The target is the signal recognition particle 19 kDa protein from Archaea, an RNA-binding component of the machinery that directs new proteins to membranes. The site in question spans a helix, neighboring strands and loops, and is rich in charged side chains.

Target sequence: MAYDDDTAIVLWPEYFDSGLTRAQGRRLPTALCVKQPSLDMIAKGAILLDLEYRVIEDKSYPSDWPSKRGCVRVEKGKMKKSEILPKIGEILVKNQK

The binder is an antibody Fv with a heavy chain (HC) and a light chain (LC), and it starts as: VH: QITLKESGPTLVKPTQTLTLTCTVSGFSLTDYGVHWIRQPPGKALEWLGVIYGSGEKDYNAAFMSRLTITKDNSKNQVVLTMNNMDPVDTATYYCARIIRHTYSLVYWGQGTLVTVSS VL: DIQMTQSPSSLSASVGDRVTITCKASQDISSFLAWYQQKPGKAPKLLIYDASSRYTGVPDRFSGSGYGTDFTFTISSLQPEDIATYFCQQGLKTPTTFGQGTKLEIK

Predicted starting complex, target first:
């Protein structure tokens, strides 16, 4: 392989957080978000989408830098980030109980 | 049908560099990451690192200064390089792959014992 | 790094006995806990994943439970072929980490 293709993406908890504005990092409609989403729930979402993942602690989303909430990095395979995010959101909302 | 097999030297002198090759069959290295794990005699398994399908790597911080994992997708080979070997690095070295729905290491090579001594 | 503390370190039991092994994580790992069996000179075999799910082909006598930090592995009726070392692994965060193992012997 002459070039590395970057097929890995970062899933920040802020993307899915119903308590944040879009300026603060939310990337989905609030109907696809949950309060204070956890890294383990995002990782479970990746498993259900048949994606390899790793959890990265103590990293901060740029617009939420004091939080150090970490992130989940996934190998997206053939799925686009725009497909993965709503599907993770759906999984988080479904498993909220 | 899915197999992984470690190959390389079984005896290494202190300060030398260890190079091990994991040859895989039954899956594509562009689709799955390959992990390296070692087990010192009578001790717990230690995860060393992984190279993902994308070519991205993740190393255990305890080994990161002397560890390199590379691969050749067309040859179905993943290579572990560990510099500055010491007798405490004597262990059986495994390469392994997960099954995704379990997110657990299911396919393991047979392992190769590497002894580090003068 | 998440430390996995396993107990007991060794265990001797009779065929037919119920065997219980525990594993404690130094941090909340949700259900990201696997149990493995390892026989001398062999690579580990997965028994339980996601804390309580049996992997394909694993006999019903093997089970797991727990959530968060405290996990239990049980063999309901010990068989002679169960002589092995058993250990847990957390799979939530890198580096993935393993318990020291429990060596199981049969009286």
């Amino acid at each position: 392989m002459a070039y590395d293709d970057d097929t890995a993406i970062v899933l920040w908890p802020e993307y899915f957080d119903s308590g944040l504005t879009r300026a603060q990092g939310r990337r989905l409609p609030t109907a696809l978000c949950v309060k204070q989403p956890s890294l383990d729930m995002i990782a479970k979402g990746a498993i259900l989408l048949d994606l390899e993942y790793r959890v990265i602690e103590d990293k901060s989303y740029p617009s939420d830098w004091p939080s150090k909430r970490g992130c989940v990095r996934v190998e997206k395979g053939k799925m686009k980030k725009s497909e993965i995010l709503p599907k993770i959101g759906e999984i988080l909302v479904k498993n909220q109980k | 049908q899915i197999t992984l097999k470690e190959s390389g030297p079984t005896l290494v002198k202190p300060t030398q560099t260890l190079t091990l090759t994991c040859t895989v069959s039954g899956f594509s290295l562009t689709d799955y990451g390959v992990h390296w794990i070692r087990q010192p005699p009578g001790k717990a398994l230690e995860w060393l690192g992984v190279i993902y399908g994308s070519g991205e790597k993740d190393y255990n911080a305890a080994f990161m200064s002397r560890l390199t994992i590379t691969k050749d997708n067309s040859k179905n080979q993943v290579v572990l390089t560990m510099n500055n070997m010491d007798p405490v690095d004597t262990a059986t070295y495994y390469c392994a792959r997960i099954i995704r729905h379990t997110y657990s290491l299911v396919y393991w090579g047979q392992g190769t014992l590497v002894t580090v001594s003068s | 790094d998440i430390q996995m503390t396993q107990s007991p370190s060794s265990l001797s039991a009779s065929v037919g006995d119920r065997v219980t092994i525990t594993c404690k994580a130094s941090q909340d790992i949700s259900s990201f806990l696997a149990w493995y069996q390892q026989k001398p000179g062999k690579a580990p075999k997965l028994l339980i994943y996601d804390a309580s799910s049996r992997y394909t082909g694993v006999p019903d006598r093997f089970s797991g439970s727990g959530y968060g930090t405290d996990f239990t592995f049980t063999i309901s009726s010990l068989q002679p072929e169960d002589i092995a070392t058993y250990f847990c692994q957390q799979g939530l965060k890198t580096p993935t980490t393993f318990g020291q193992g429990t060596k199981l012997e049969i009286k």

Numbering is sequential along each chain. All structures and binding effects here are computed rather than measured, and they may be mistaken.

In the starting model, the light chain covers the target's helix at D40, A43, K44 and I47 and reaches target Y53, V55 and E57. The third HC binding loop, CDR-H3, meets target I47, D50, E52 and Y53, while CDR-H2 faces target T7, R54, R73 and E75.

What happens with HC H101R, which replaces a CDR-H3 histidine that only grazes target I47? The modelled interface improves, and this mutant becomes the best design so far. The arginine also just grazes I47, so the contacts do not explain the gain.

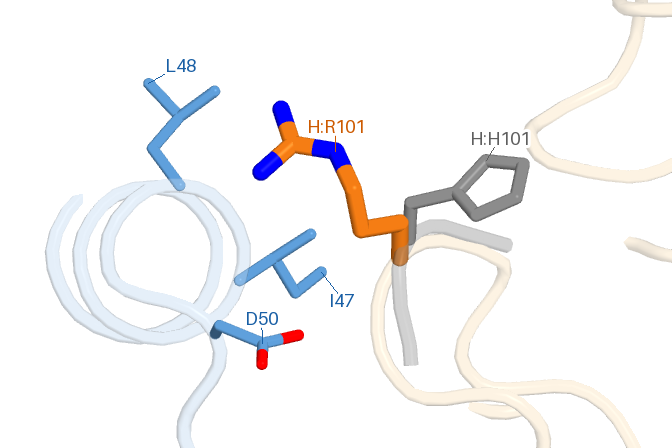
HC H101R is shown near target I47, L48 and D50, with the old side chain gray, the new one orange and target residues blue. Each close-up shows one of several predicted models, with close polar atoms joined by dashes; only those that persist from model to model count as bonds in the text.

HC I98, in the same loop, rests against target E52. How does HC I98N fare? It is predicted to bind far worse, and isoleucine stays. The mutant cannot be placed reliably on the target. Perhaps the smaller, polar asparagine fails to supply a nonpolar surface for the glutamate's carbon chain.

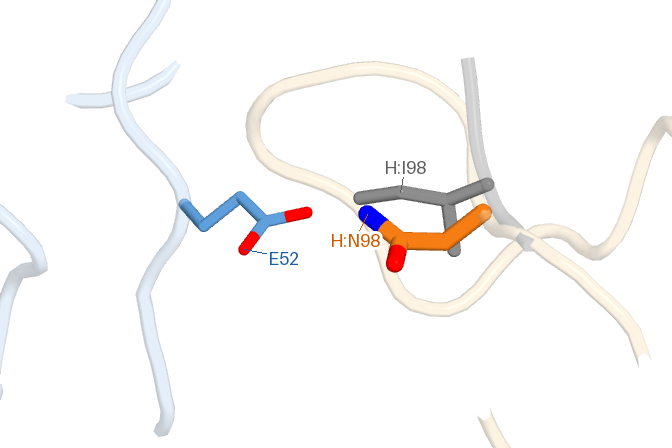
HC I98N is overlaid on the earlier pose beside target E52.

In CDR-L3, LC G91 lightly touches target Y53. What does a large aromatic side chain do here, in LC G91Y? This mutant comes out far ahead in the prediction and is carried forward. Its backbone hydrogen-bonds to target Y53, as the glycine's does in the starting model. HC R100 switches its salt bridge from target D50 to E52, and LC S30 loses a hydrogen bond to target D40. These contacts hardly explain so large a gain, though replacing flexible glycine may steady the loop.

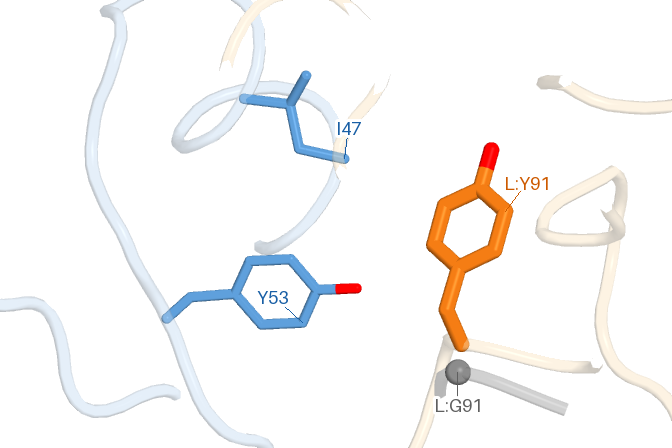
LC G91Y is shown with target I47 and Y53.

LC F32, in CDR-L1, nestles among target D40, A43, K44, I47 and Y53. What follows from adding one hydroxyl, with LC F32Y? The modelled interface deteriorates sharply, so phenylalanine is retained. No dependable arrangement of the complex emerges, and a likely reason is that this snug spot cannot accommodate an extra polar group.

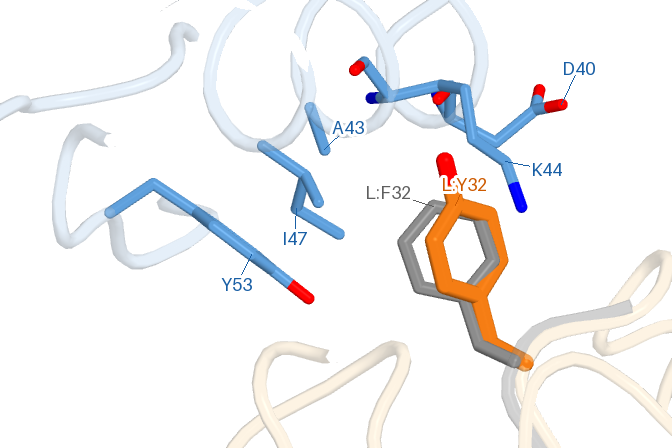
LC F32Y is overlaid on the earlier pose among target D40, A43, K44, I47 and Y53.

HC R100 in CDR-H3 lies against target D50 and E52, forming a salt bridge with the latter, while LC S31 in CDR-L1 hydrogen-bonds to target K44. What if HC R100E and LC S31H come together? The pair is computed to be highly unfavorable and is dropped, with the binding geometry left uncertain. Glutamate may repel the two target acids, and histidine may suit the lysine poorly, but their effects cannot be separated.

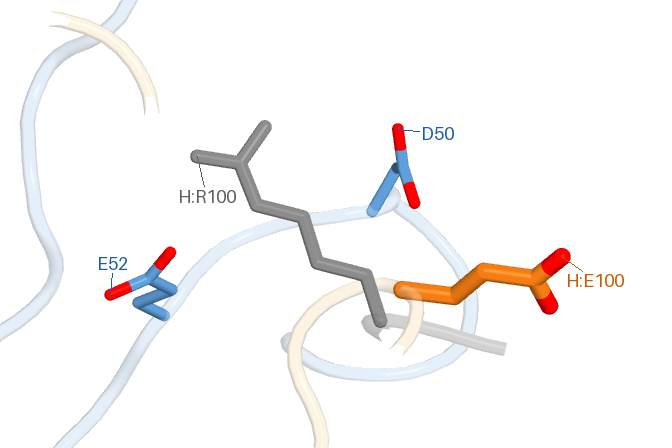
HC R100E is overlaid on the earlier pose near target D50 and E52.

And HC Y32R, at a CDR-H1 tyrosine that brushes target E52? Predicted binding is about the same, and the substitution is not kept. The arginine forms a salt bridge with target D50, HC Y52 gains contact with target E52, and LC S30 regains its bond to target D40. However, HC R100 loses both its packing and its salt bridge with target E52, so gains and losses may cancel.

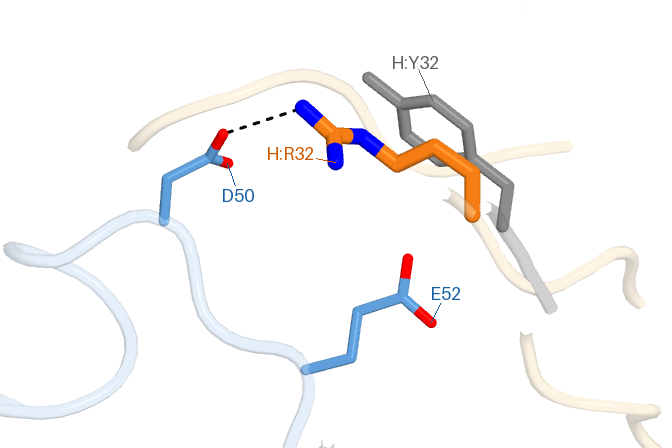
HC Y32R is shown with target D50 and E52.

HC D58, in CDR-H2, makes only glancing contact with target R54, and HC R100 still engages target D50 and E52. Where does HC D58I combined with HC R100N land? It comes out far behind in the prediction, and neither substitution stays. The model offers no trustworthy contacts to inspect. Losing positive charge near the target's acids could matter, as could losing negative charge near its arginine.

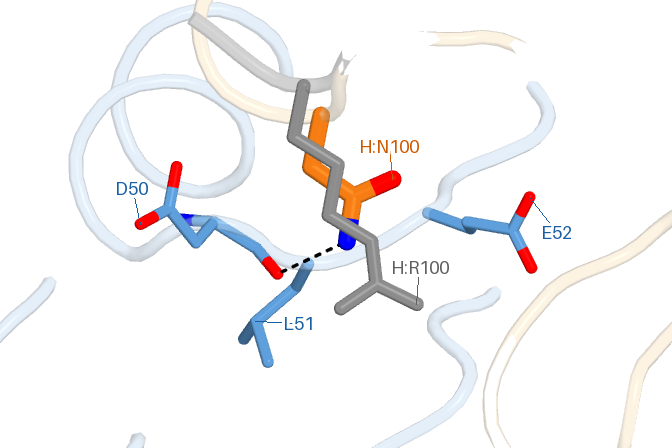
HC R100N is shown with target D50, L51 and E52.

Suppose only that aspartate at the edge of target R54 changes, in HC D58P. What then? The substitution is predicted to destabilize the complex greatly and is set aside. Proline makes no lasting contact with the target, the binder shifts, and LC K93 comes away from target V55. Proline's constrained backbone may distort this region, although the lost charge could contribute in both mutants at this position.

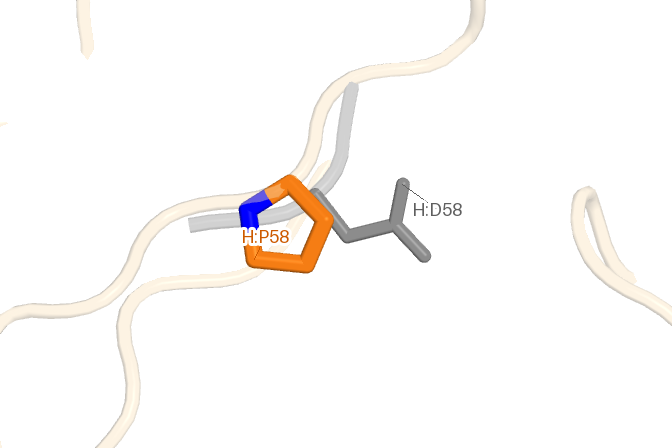
HC D58P is shown with the old binder laid onto the new pose.

LC D50, in CDR-L2, forms a salt bridge with target K44. How does the complex respond to LC D50K? The mutant is predicted to bind much worse, so aspartate remains. No convincing binding mode is found, plausibly because an attractive pair becomes two neighboring positive charges.

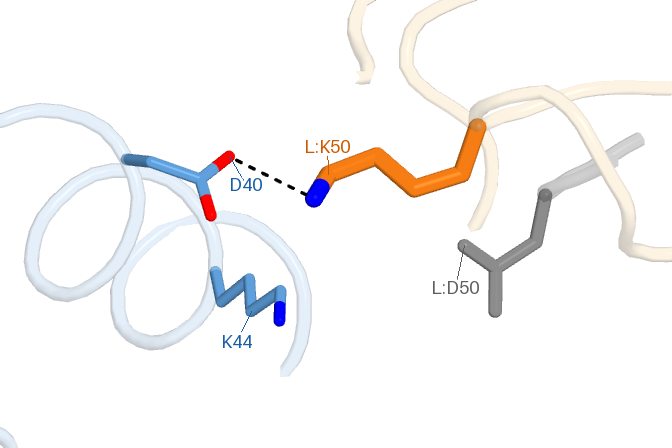
LC D50K is shown with target D40 and K44.

Back in CDR-H2, HC K57 skims target R54. What does HC K57T do? The prediction is essentially unchanged, and the best design so far keeps its lysine. Threonine has no consistent target contact, while LC S30 recovers its hydrogen bond to target D40. The side chain at HC position 57 seems to contribute little.

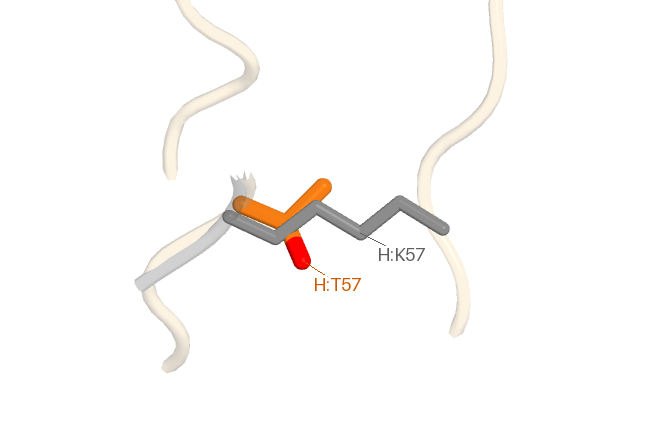
HC K57T is shown in close-up, with no target residue near enough to be drawn.

In the same loop, HC G53 sits just within reach of target E75. What is the effect of adding a methyl group, with HC G53A? It is computed to be unfavorable, and glycine stays. Alanine touches E75 just as lightly, so the contacts give no explanation. The loop may prefer a backbone shape that glycine adopts more easily.

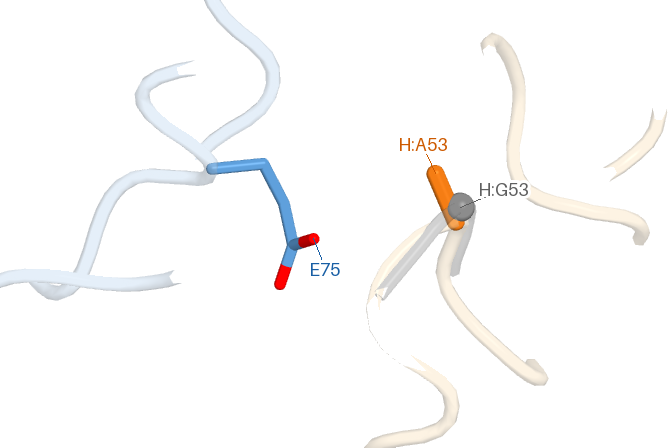
HC G53A is shown beside target E75.

Now take HC R100, with its contact to target D50 and salt bridge to target E52, and LC T96 in CDR-L3, which has no persistent target contact. What comes of HC R100K together with LC T96W? The pair is predicted to stabilize the complex, and both join the best design so far. Lysine still lies against both acids, though without the salt bridge, and tryptophan makes no regular contact with the target. Lysine may preserve a general charge attraction while tryptophan supports the binder's own loops, but neither can be credited alone.

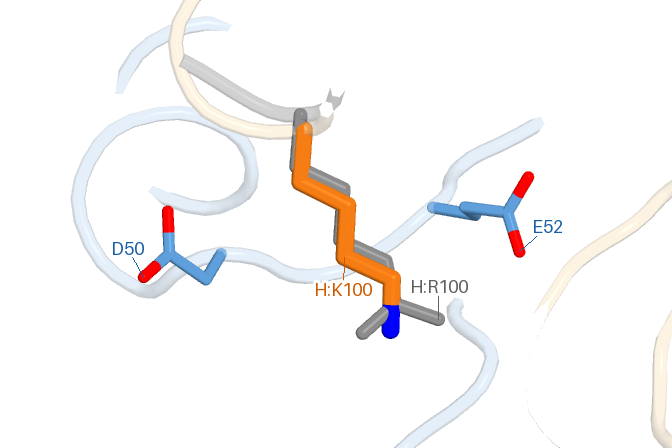
HC R100K is shown with target D50 and E52.

LC S31 still hydrogen-bonds to target K44. How does an acid fare beside that lysine, in LC S31E? The modelled interface deteriorates severely, and serine is kept. Despite the opposite charges, the mutant has no well-defined placement. Glutamate may simply be too long, an inference that also fits the earlier double mutant with bulky histidine here.

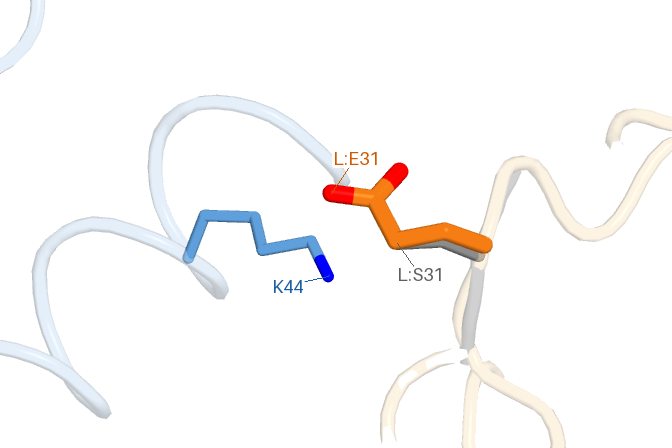
LC S31E is overlaid on the earlier pose beside target K44.

LC K93, in CDR-L3, lies along target V55 and E57 and forms a salt bridge with E57. What about LC K93H? It comes out about level in the prediction and is not adopted. Histidine touches both residues and hydrogen-bonds to E57, while LC S30 again bonds to target D40. The salt bridge therefore appears replaceable by other polar contacts.

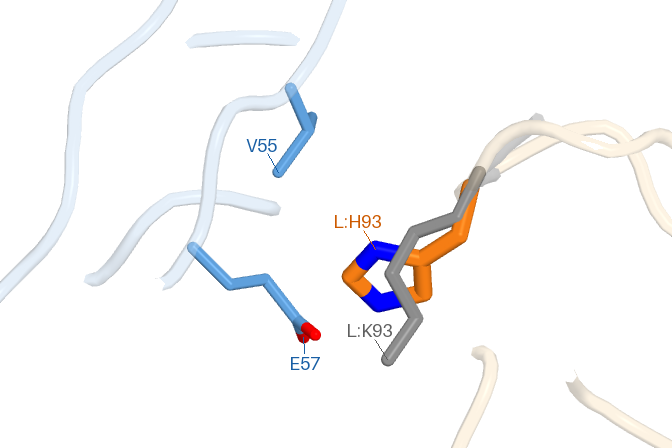
LC K93H is shown with target V55 and E57.

Return to LC F32, surrounded by target D40, A43, K44, I47 and Y53. What does LC F32D bring? It is computed to be strongly unfavorable, so phenylalanine stays. The model cannot settle on a complex. Aspartate probably gives up the ring's broad packing and may repel target D40, whatever attraction K44 offers.

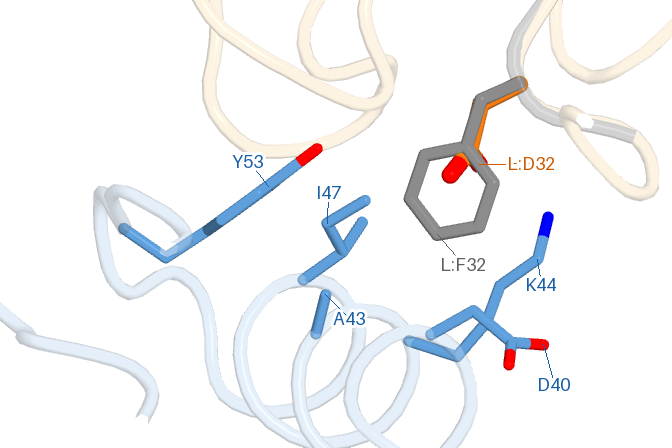
LC F32D is overlaid on the earlier pose among target D40, A43, K44, I47 and Y53.

The best design overall carries HC R100K, HC H101R, LC G91Y and LC T96W. It is predicted to bind far better than the start, and its interface is modelled with confidence.

Final sequence: VH: QITLKESGPTLVKPTQTLTLTCTVSGFSLTDYGVHWIRQPPGKALEWLGVIYGSGEKDYNAAFMSRLTITKDNSKNQVVLTMNNMDPVDTATYYCARIIKRTYSLVYWGQGTLVTVSS VL: DIQMTQSPSSLSASVGDRVTITCKASQDISSFLAWYQQKPGKAPKLLIYDASSRYTGVPDRFSGSGYGTDFTFTISSLQPEDIATYFCQQYLKTPWTFGQGTKLEIK

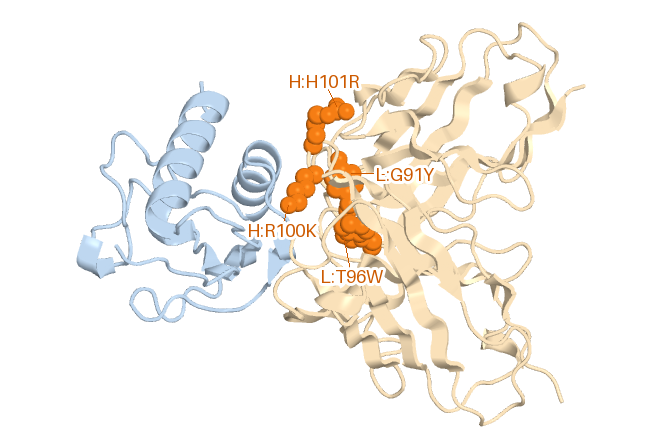
The whole final complex is shown with the target pale blue, the binder pale orange and the side chains that differ from the start as orange spheres.

So what does this target want from a binder? At its helix, the predictions favor phenylalanine at LC 32, with a small hydrogen-bonding serine at LC 31 and an aspartate at LC 50 to meet target K44. Beside target Y53, they strongly favor tyrosine over glycine at LC 91. At target D50 and E52, they favor nonpolar isoleucine at HC 98 and apparently a positive side chain at HC 100, although that position changes only in double mutants. Arginine is preferred at HC 101, tryptophan at LC 96 has support only alongside lysine at HC 100, and LC 93 accepts lysine or histidine.

The final model also sets HC Y103 against target I47, E52 and Y53, bonds HC S54 to target E75, and pairs HC E56 and D58 with target R73 and R54, respectively. Of these binder residues, only D58 is varied. The predictions argue against polar replacements for LC F32 or HC I98, charge reversal at LC D50, larger side chains at LC S31, proline at HC D58 and alanine at HC G53. Even on this highly charged surface, they suggest that a complementary charge helps only where the side chain also fits.